The target is a DUF4845 domain-containing protein from an Acidobacteriota bacterium.

Target sequence: MFKKLISLAIFLALAYATVNAGTVYIRYQQFKDAVRETALFAGTKSDDQLKARVMELAQRDNVPLDPEYVHIERVADRVTITASYVEMIKLLPGYERQWQFDIVTR

Starting minibinder sequence: SLDEALVKIAILVTKIVQEPFTKEVLKNIKIIEEEEEEPEASEEVKKRRKRRLLELLEFFISFVESITYLFIYYVLNN

Co-folded model of the target and the binder:
Amino acid sequence: MFKKLISLAIFLALAYATVNAGTVYIRYQQFKDAVRETALFAGTKSDDQLKARVMELAQRDNVPLDPEYVHIERVADRVTITASYVEMIKLLPGYERQWQFDIVTR
Amino acid sequence: SLDEALVKIAILVTKIVQEPFTKEVLKNIKIIEEEEEEPEASEEVKKRRKRRLLELLEFFISFVESITYLFIYYVLNN
């Protein structure tokens, strides 16, 4: 009996951690793809216009992005956008871990 | 029996945990579709973004089902 109840507790912990980490990961992937699209279709937009668009996307996707960690680099005809942010992921009730997400468009 | 109760709990938890993944993916697909008023050149990119989200959904749904199966297997064989 106790071993099966311990197994249930482990299963619930894994399920809790999976849903919380997984939804954060899905938001990260969506935000990353949106930033890549912004860089691909940058055209003649200024660095300020690109940064403003990235901040708009972060707010829409509920990504806690600080403008200070958004960088625009132009090399020849290629625009590279770099963005970094930290999310708190709930692994157990009352226990959270910081997870840093880094985006570098190519 | 205890085993039956544990299996029923595991199945219920699986459904509850899978729902947020579906909701998150549907929200993001809606966001991508609202961007569809952008130039037609981006339509194929938006299609790939939707496909990536659906693949992530399938992965997380399958992962939750796998840990549920392992738990149920343990309960019924111990």

All structures and binding effects here are computed estimates, and only experiments could confirm them.

## Mutant 1

What do V13E, E35S, V45A and F71Y do to the starting binder?

Prediction: The set is strongly deleterious. E13, in the first helix, puts a charge against the target's hydrophobic F11 and L12, probably at a cost. Loop residue S35 loses the salt bridge to target R60. In the second helix, A45 leaves target F41, while Y71 trades contact with target F11 for a hydrogen bond to the K4 backbone.

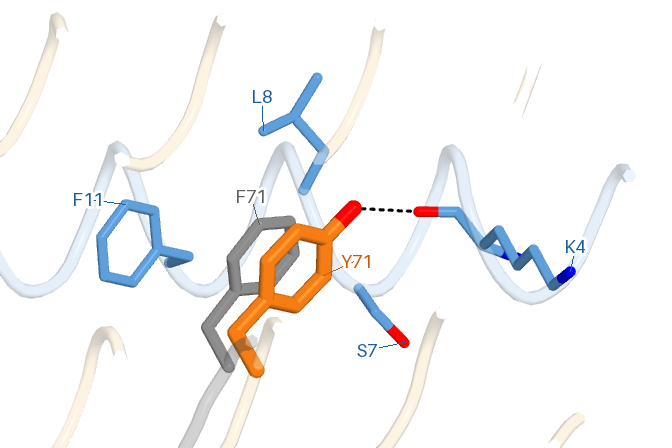
F71Y near target K4, S7, L8 and F11, with the old side chain gray, the new one orange and target residues blue. Throughout, dashed lines are the polar contacts of just the one model drawn; the text follows the consensus of the predictions, so the two can differ.

## Mutant 2

How does the binder fare with E35W, K46Y, I67W and T68W?

Prediction: The calculation strongly disfavors them. W67 and W68, in the second helix, spread over more of the surface around target F11, but binder A10 and V13 lose that residue, suggesting crowding. W35 replaces the salt bridge to target R60 with packing. Position 46 has no lasting contact either way.

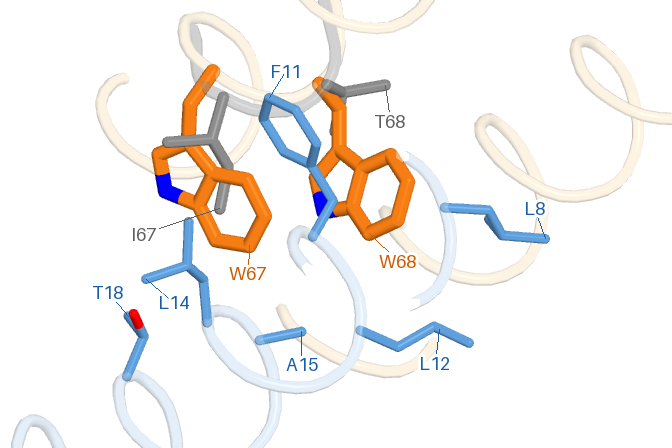
I67W and T68W with target L8, F11, L12, L14, A15 and T18.

## Mutant 3

What follows from D3Q, P20K, V45A and T68D?

Prediction: The effect is neutral. Q3 gives up a salt bridge to target K4, A45 loses target F41, and D68 only grazes target F11, so these contacts seem individually dispensable. K20 rests on target V19 as proline did. V45A now looks an unlikely main cause of mutant 1's decline.

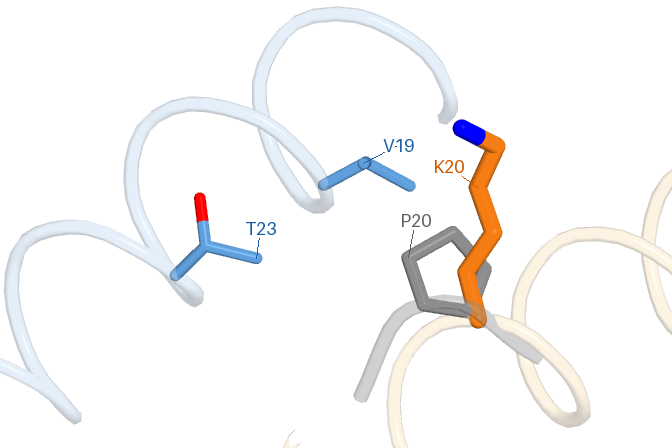
P20K beside target V19 and T23.

## Mutant 4

How are V17Y, E24Q and R49E received?

Prediction: They are strongly disfavored. Q24, in the first helix, loses target I26 and the salt bridge to R27. In the second helix, E49 turns a salt bridge with target E37 into a likely repulsion. Y17 keeps valine's contacts and adds target Y16, so the charge changes are the more obvious suspects.

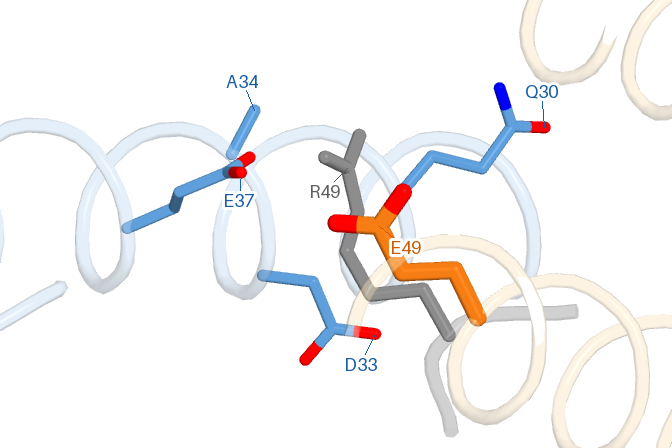
R49E with target Q30, D33, A34 and E37.

## Mutant 5

What happens with D3M, L6I and V13A, all in the first helix?

Prediction: Together they are deleterious. M3 cannot form a salt bridge with target K4, and I6 keeps target L8 but loses K4. A13 scarcely reaches target F11 and L12. Since mutant 3 tolerated losing that bridge, thinner hydrophobic packing is the likelier cause.

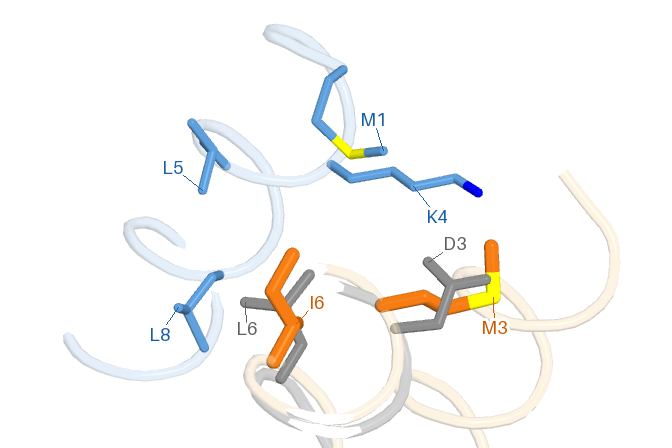
L6I and D3M near target M1, K4, L5 and L8.

## Mutant 6

What is the effect of F21D, I32L, E35Y and E38Y?

Prediction: It is strongly deleterious, and the binder cannot be placed reliably, leaving the new contacts unknown. F21 covered target T18, V19, G22 and T23, a surface with no charge to complement aspartate. E35Y also removes the acid paired with target R60. Previously, I32 lay against target Q30 and E38 brushed target R53.

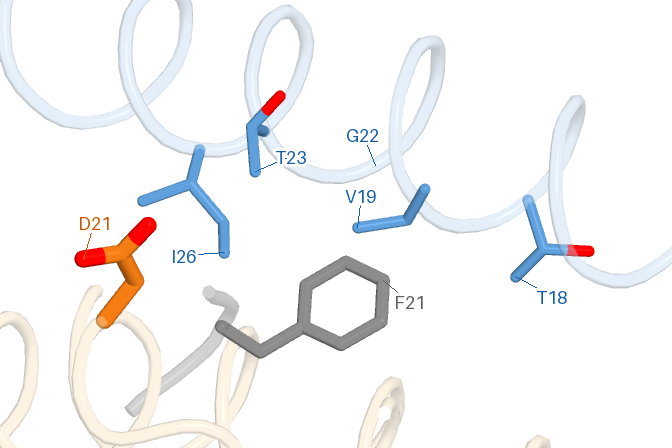
F21D, laid onto the earlier design's pose, with target T18, V19, G22, T23 and I26.

## Mutant 7

Where do L6A, A41K and Y74P leave the design?

Prediction: The calculation disfavors them. K41 gains packing on target F41, but A6 lets go of target K4 and L8, and P74 of target K4 and S7. Proline may also distort the end of the second helix, which would explain why binder V75 loses its backbone hydrogen bond to target K4.

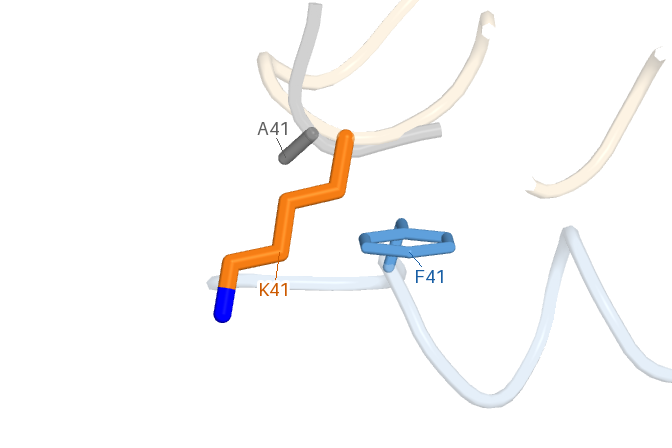
A41K next to target F41.

## Mutant 8

How do S42H, F60R and T68H affect the second helix's fit?

Prediction: They are strongly deleterious, and no dependable binding arrangement emerges. F60 lay on target G22, Y25 and I26, where arginine would plausibly bury an unpaired charge. T68 touched target F11 and S42 had no stable partner; the histidines' contribution is unknown.

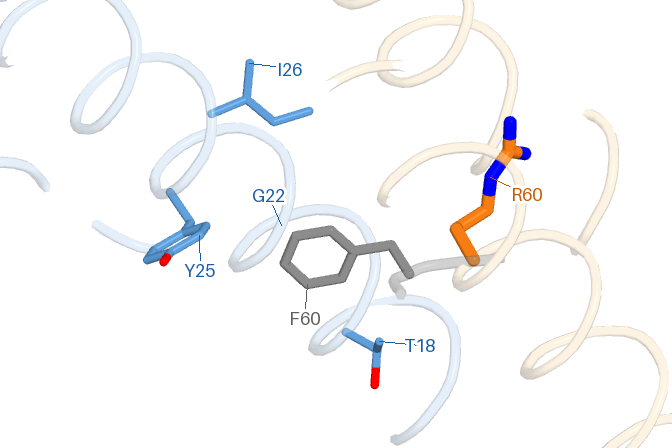
F60R with target T18, G22, Y25 and I26.

## Mutant 9

What comes of L6F, F21V and V75H?

Prediction: This combination is strongly disfavored. V21 seems too short to fill phenylalanine's place, only skimming target V19, T23 and I26, and binder F60 shifts from target Y25 and I26 to T18. F6 retains leucine's contacts, while H75 packs against target K4 without the earlier backbone hydrogen bond.

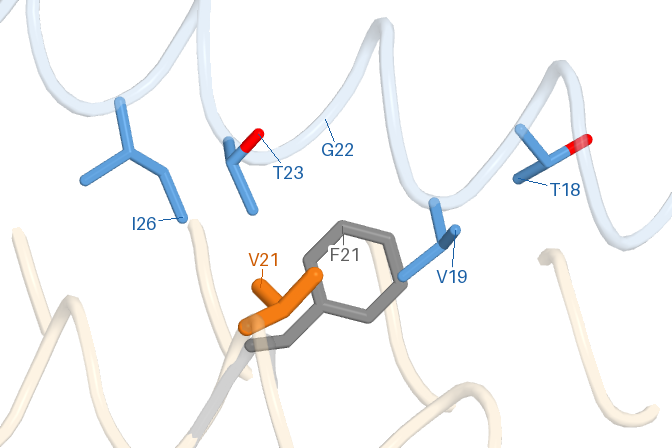
F21V with target T18, V19, G22, T23 and I26.

## Mutant 10

What do L6I, K27V, V45I and R49L bring?

Prediction: The result is deleterious. L49 touches target D33 but cannot replace arginine's salt bridge to E37, a plausible cost on this acidic patch. I6 and I45 preserve their predecessors' contacts, and V27 loses only a faint touch on target N62.

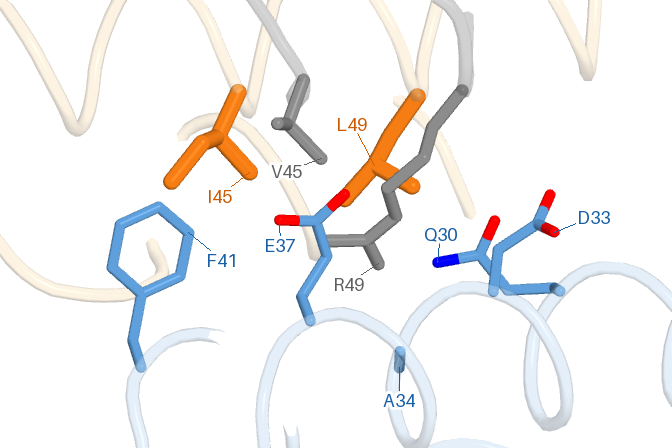
R49L and V45I with target Q30, D33, A34, E37 and F41.

## Mutant 11

How does the binder respond to E24G, A41L, V45I and R49N?

Prediction: The calculation disfavors this mutant. G24 and N49 remove the salt bridges to target R27 and E37, the same pair lost in mutant 4, and glycine may loosen the helix. L41 still only brushes target F41, while I45 keeps that contact but leaves target E37.

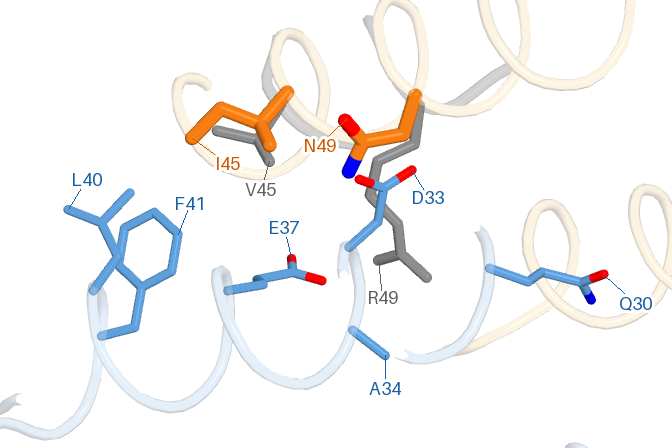
R49N and V45I with target Q30, D33, A34, E37, L40 and F41.

## Mutant 12

What if F21L, I31L, E38L and F60L are combined?

Prediction: They are beneficial, and this mutant becomes the running best. L21 sits on target V19 and G22, and L60 on target G22 and I26. Both cover less than phenylalanine did, but leucine may let the two helices settle better around the target glycine while staying hydrophobic. L31 keeps target R60, and L38 has no consistent contact. No single mutation can be credited.

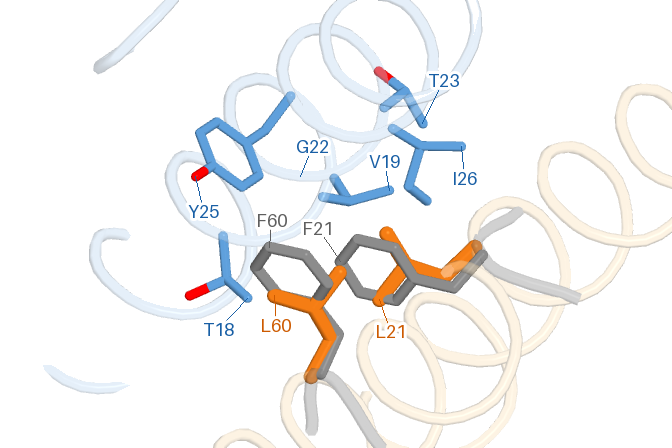
F21L and F60L with target T18, V19, G22, T23, Y25 and I26.

## Mutant 13

Starting from mutant 12, what do L21S, L31M and L60N do?

Prediction: They are deleterious. S21 hardly touches the target, and N60 exchanges packing on target G22 and I26 for a hydrogen bond to the T18 backbone. M31 still contacts target R60. Small polar side chains appear to be poor substitutes for the leucines at 21 and 60.

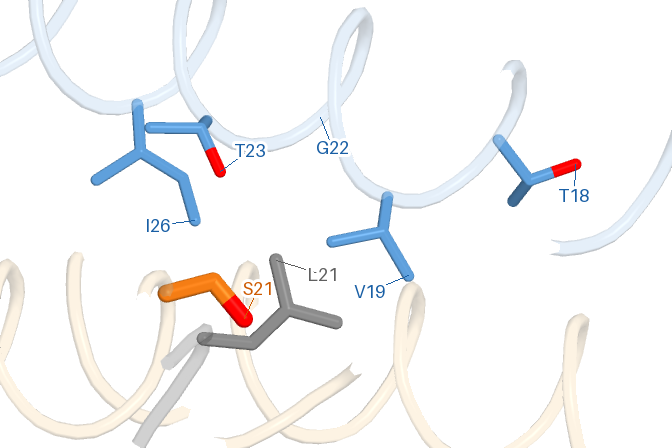
L21S with target T18, V19, G22, T23 and I26.

## Mutant 14

How do L2F, E37P, L56I and F71Y compare with the running best?

Prediction: They are neutral, so mutant 12 stays. F2 adds target L5 to its contact with M1, and I56 keeps target Y25 while swapping I26 for Q29. Loop position 37 remains unengaged. Y71 again hydrogen-bonds to the target K4 backbone, this time retaining F11, so tyrosine here can be tolerated.

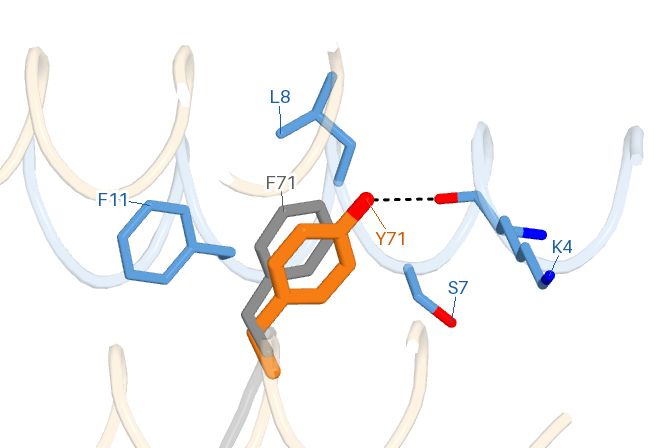
F71Y with target K4, S7, L8 and F11.

## Mutant 15

What results from adding T14A, P20I and L56I to mutant 12?

Prediction: The calculation favors them, and all three enter the running best. A14 drops a marginal contact with target F11, I20 keeps target V19, and I56 again lies on target Y25 and Q29. Elsewhere, binder N28 gains a backbone hydrogen bond to target Q30 and binder P39 reaches target F41, though L60 loses target I26. L56I also appeared in a neutral mutant, so the gain may come from a more regular first helix, with proline removed and alanine added.

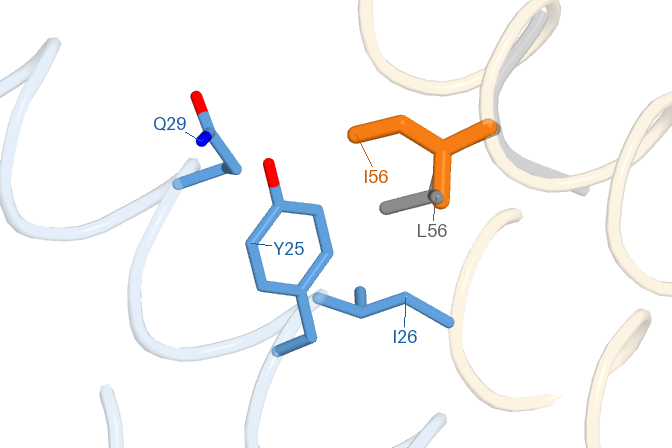
L56I with target Y25, I26 and Q29.

## Mutant 16

What do I11K, P39G and F59G do to mutant 15?

Prediction: Their effect is neutral, and they are not carried forward. Positions 11 and 59 make no lasting target contact before or after. G39 loses the loop's proline contact with target F41, which seems dispensable or offset by small gains elsewhere.

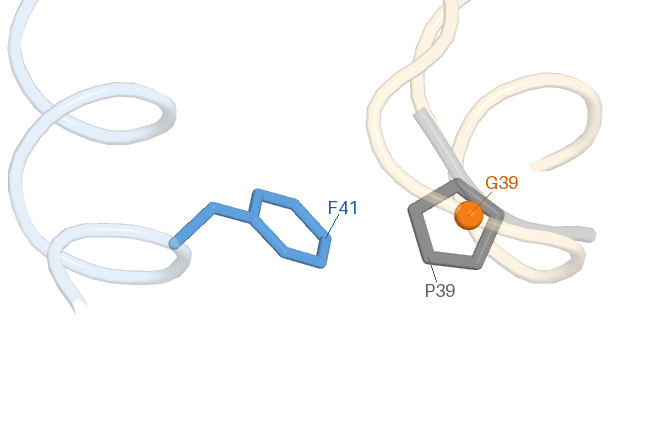
P39G near target F41.

## What the predictions favor

The best design overall is mutant 15, carrying T14A, P20I, F21L, I31L, E38L, L56I and F60L, with a confidently predicted interface.

Final sequence: SLDEALVKIAILVAKIVQEILTKEVLKNIKLIEEEEELPEASEEVKKRRKRRLLEILEFLISFVESITYLFIYYVLNN

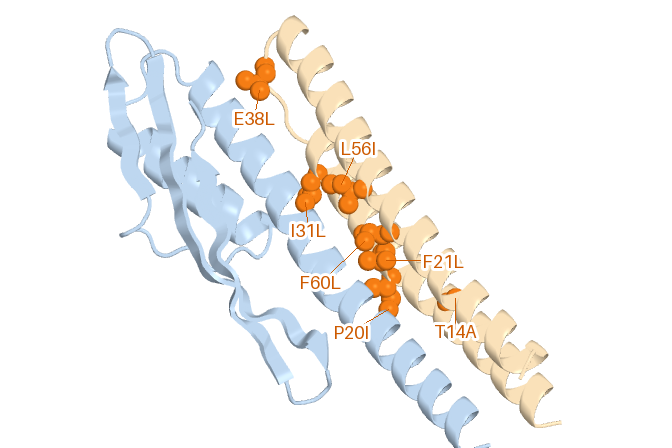
The final complex, with the target pale blue, the binder pale orange and side chains that differ from the start as orange spheres.

Because mutations came in groups, each preference is an inference. The predictions favor hydrophobic cover along the target's helix from K4 to I26. Binder L6, A10, V13, I67 and F71 line the stretch from target K4 to L14, followed by V17, I20 and F63 around target A15 to V19, and I56 at target Y25. Near target G22, leucines at binder 21 and 60 fare best among the residues tried, although L60 has no steady contact in the final model.

Farther along, the predictions favor complementary charges: binder R49 and R52 opposite target E37 and D33, and binder E35 opposite target R60. Glutamate is also preferred at binder 24, though it ends up packing on target T23 and I26 without its original salt bridge.

The calculations argue against charged or small side chains at binder 13 and 21, polar ones at 60, paired tryptophans at 67 and 68, proline at 74, and removing the positive charge at 49.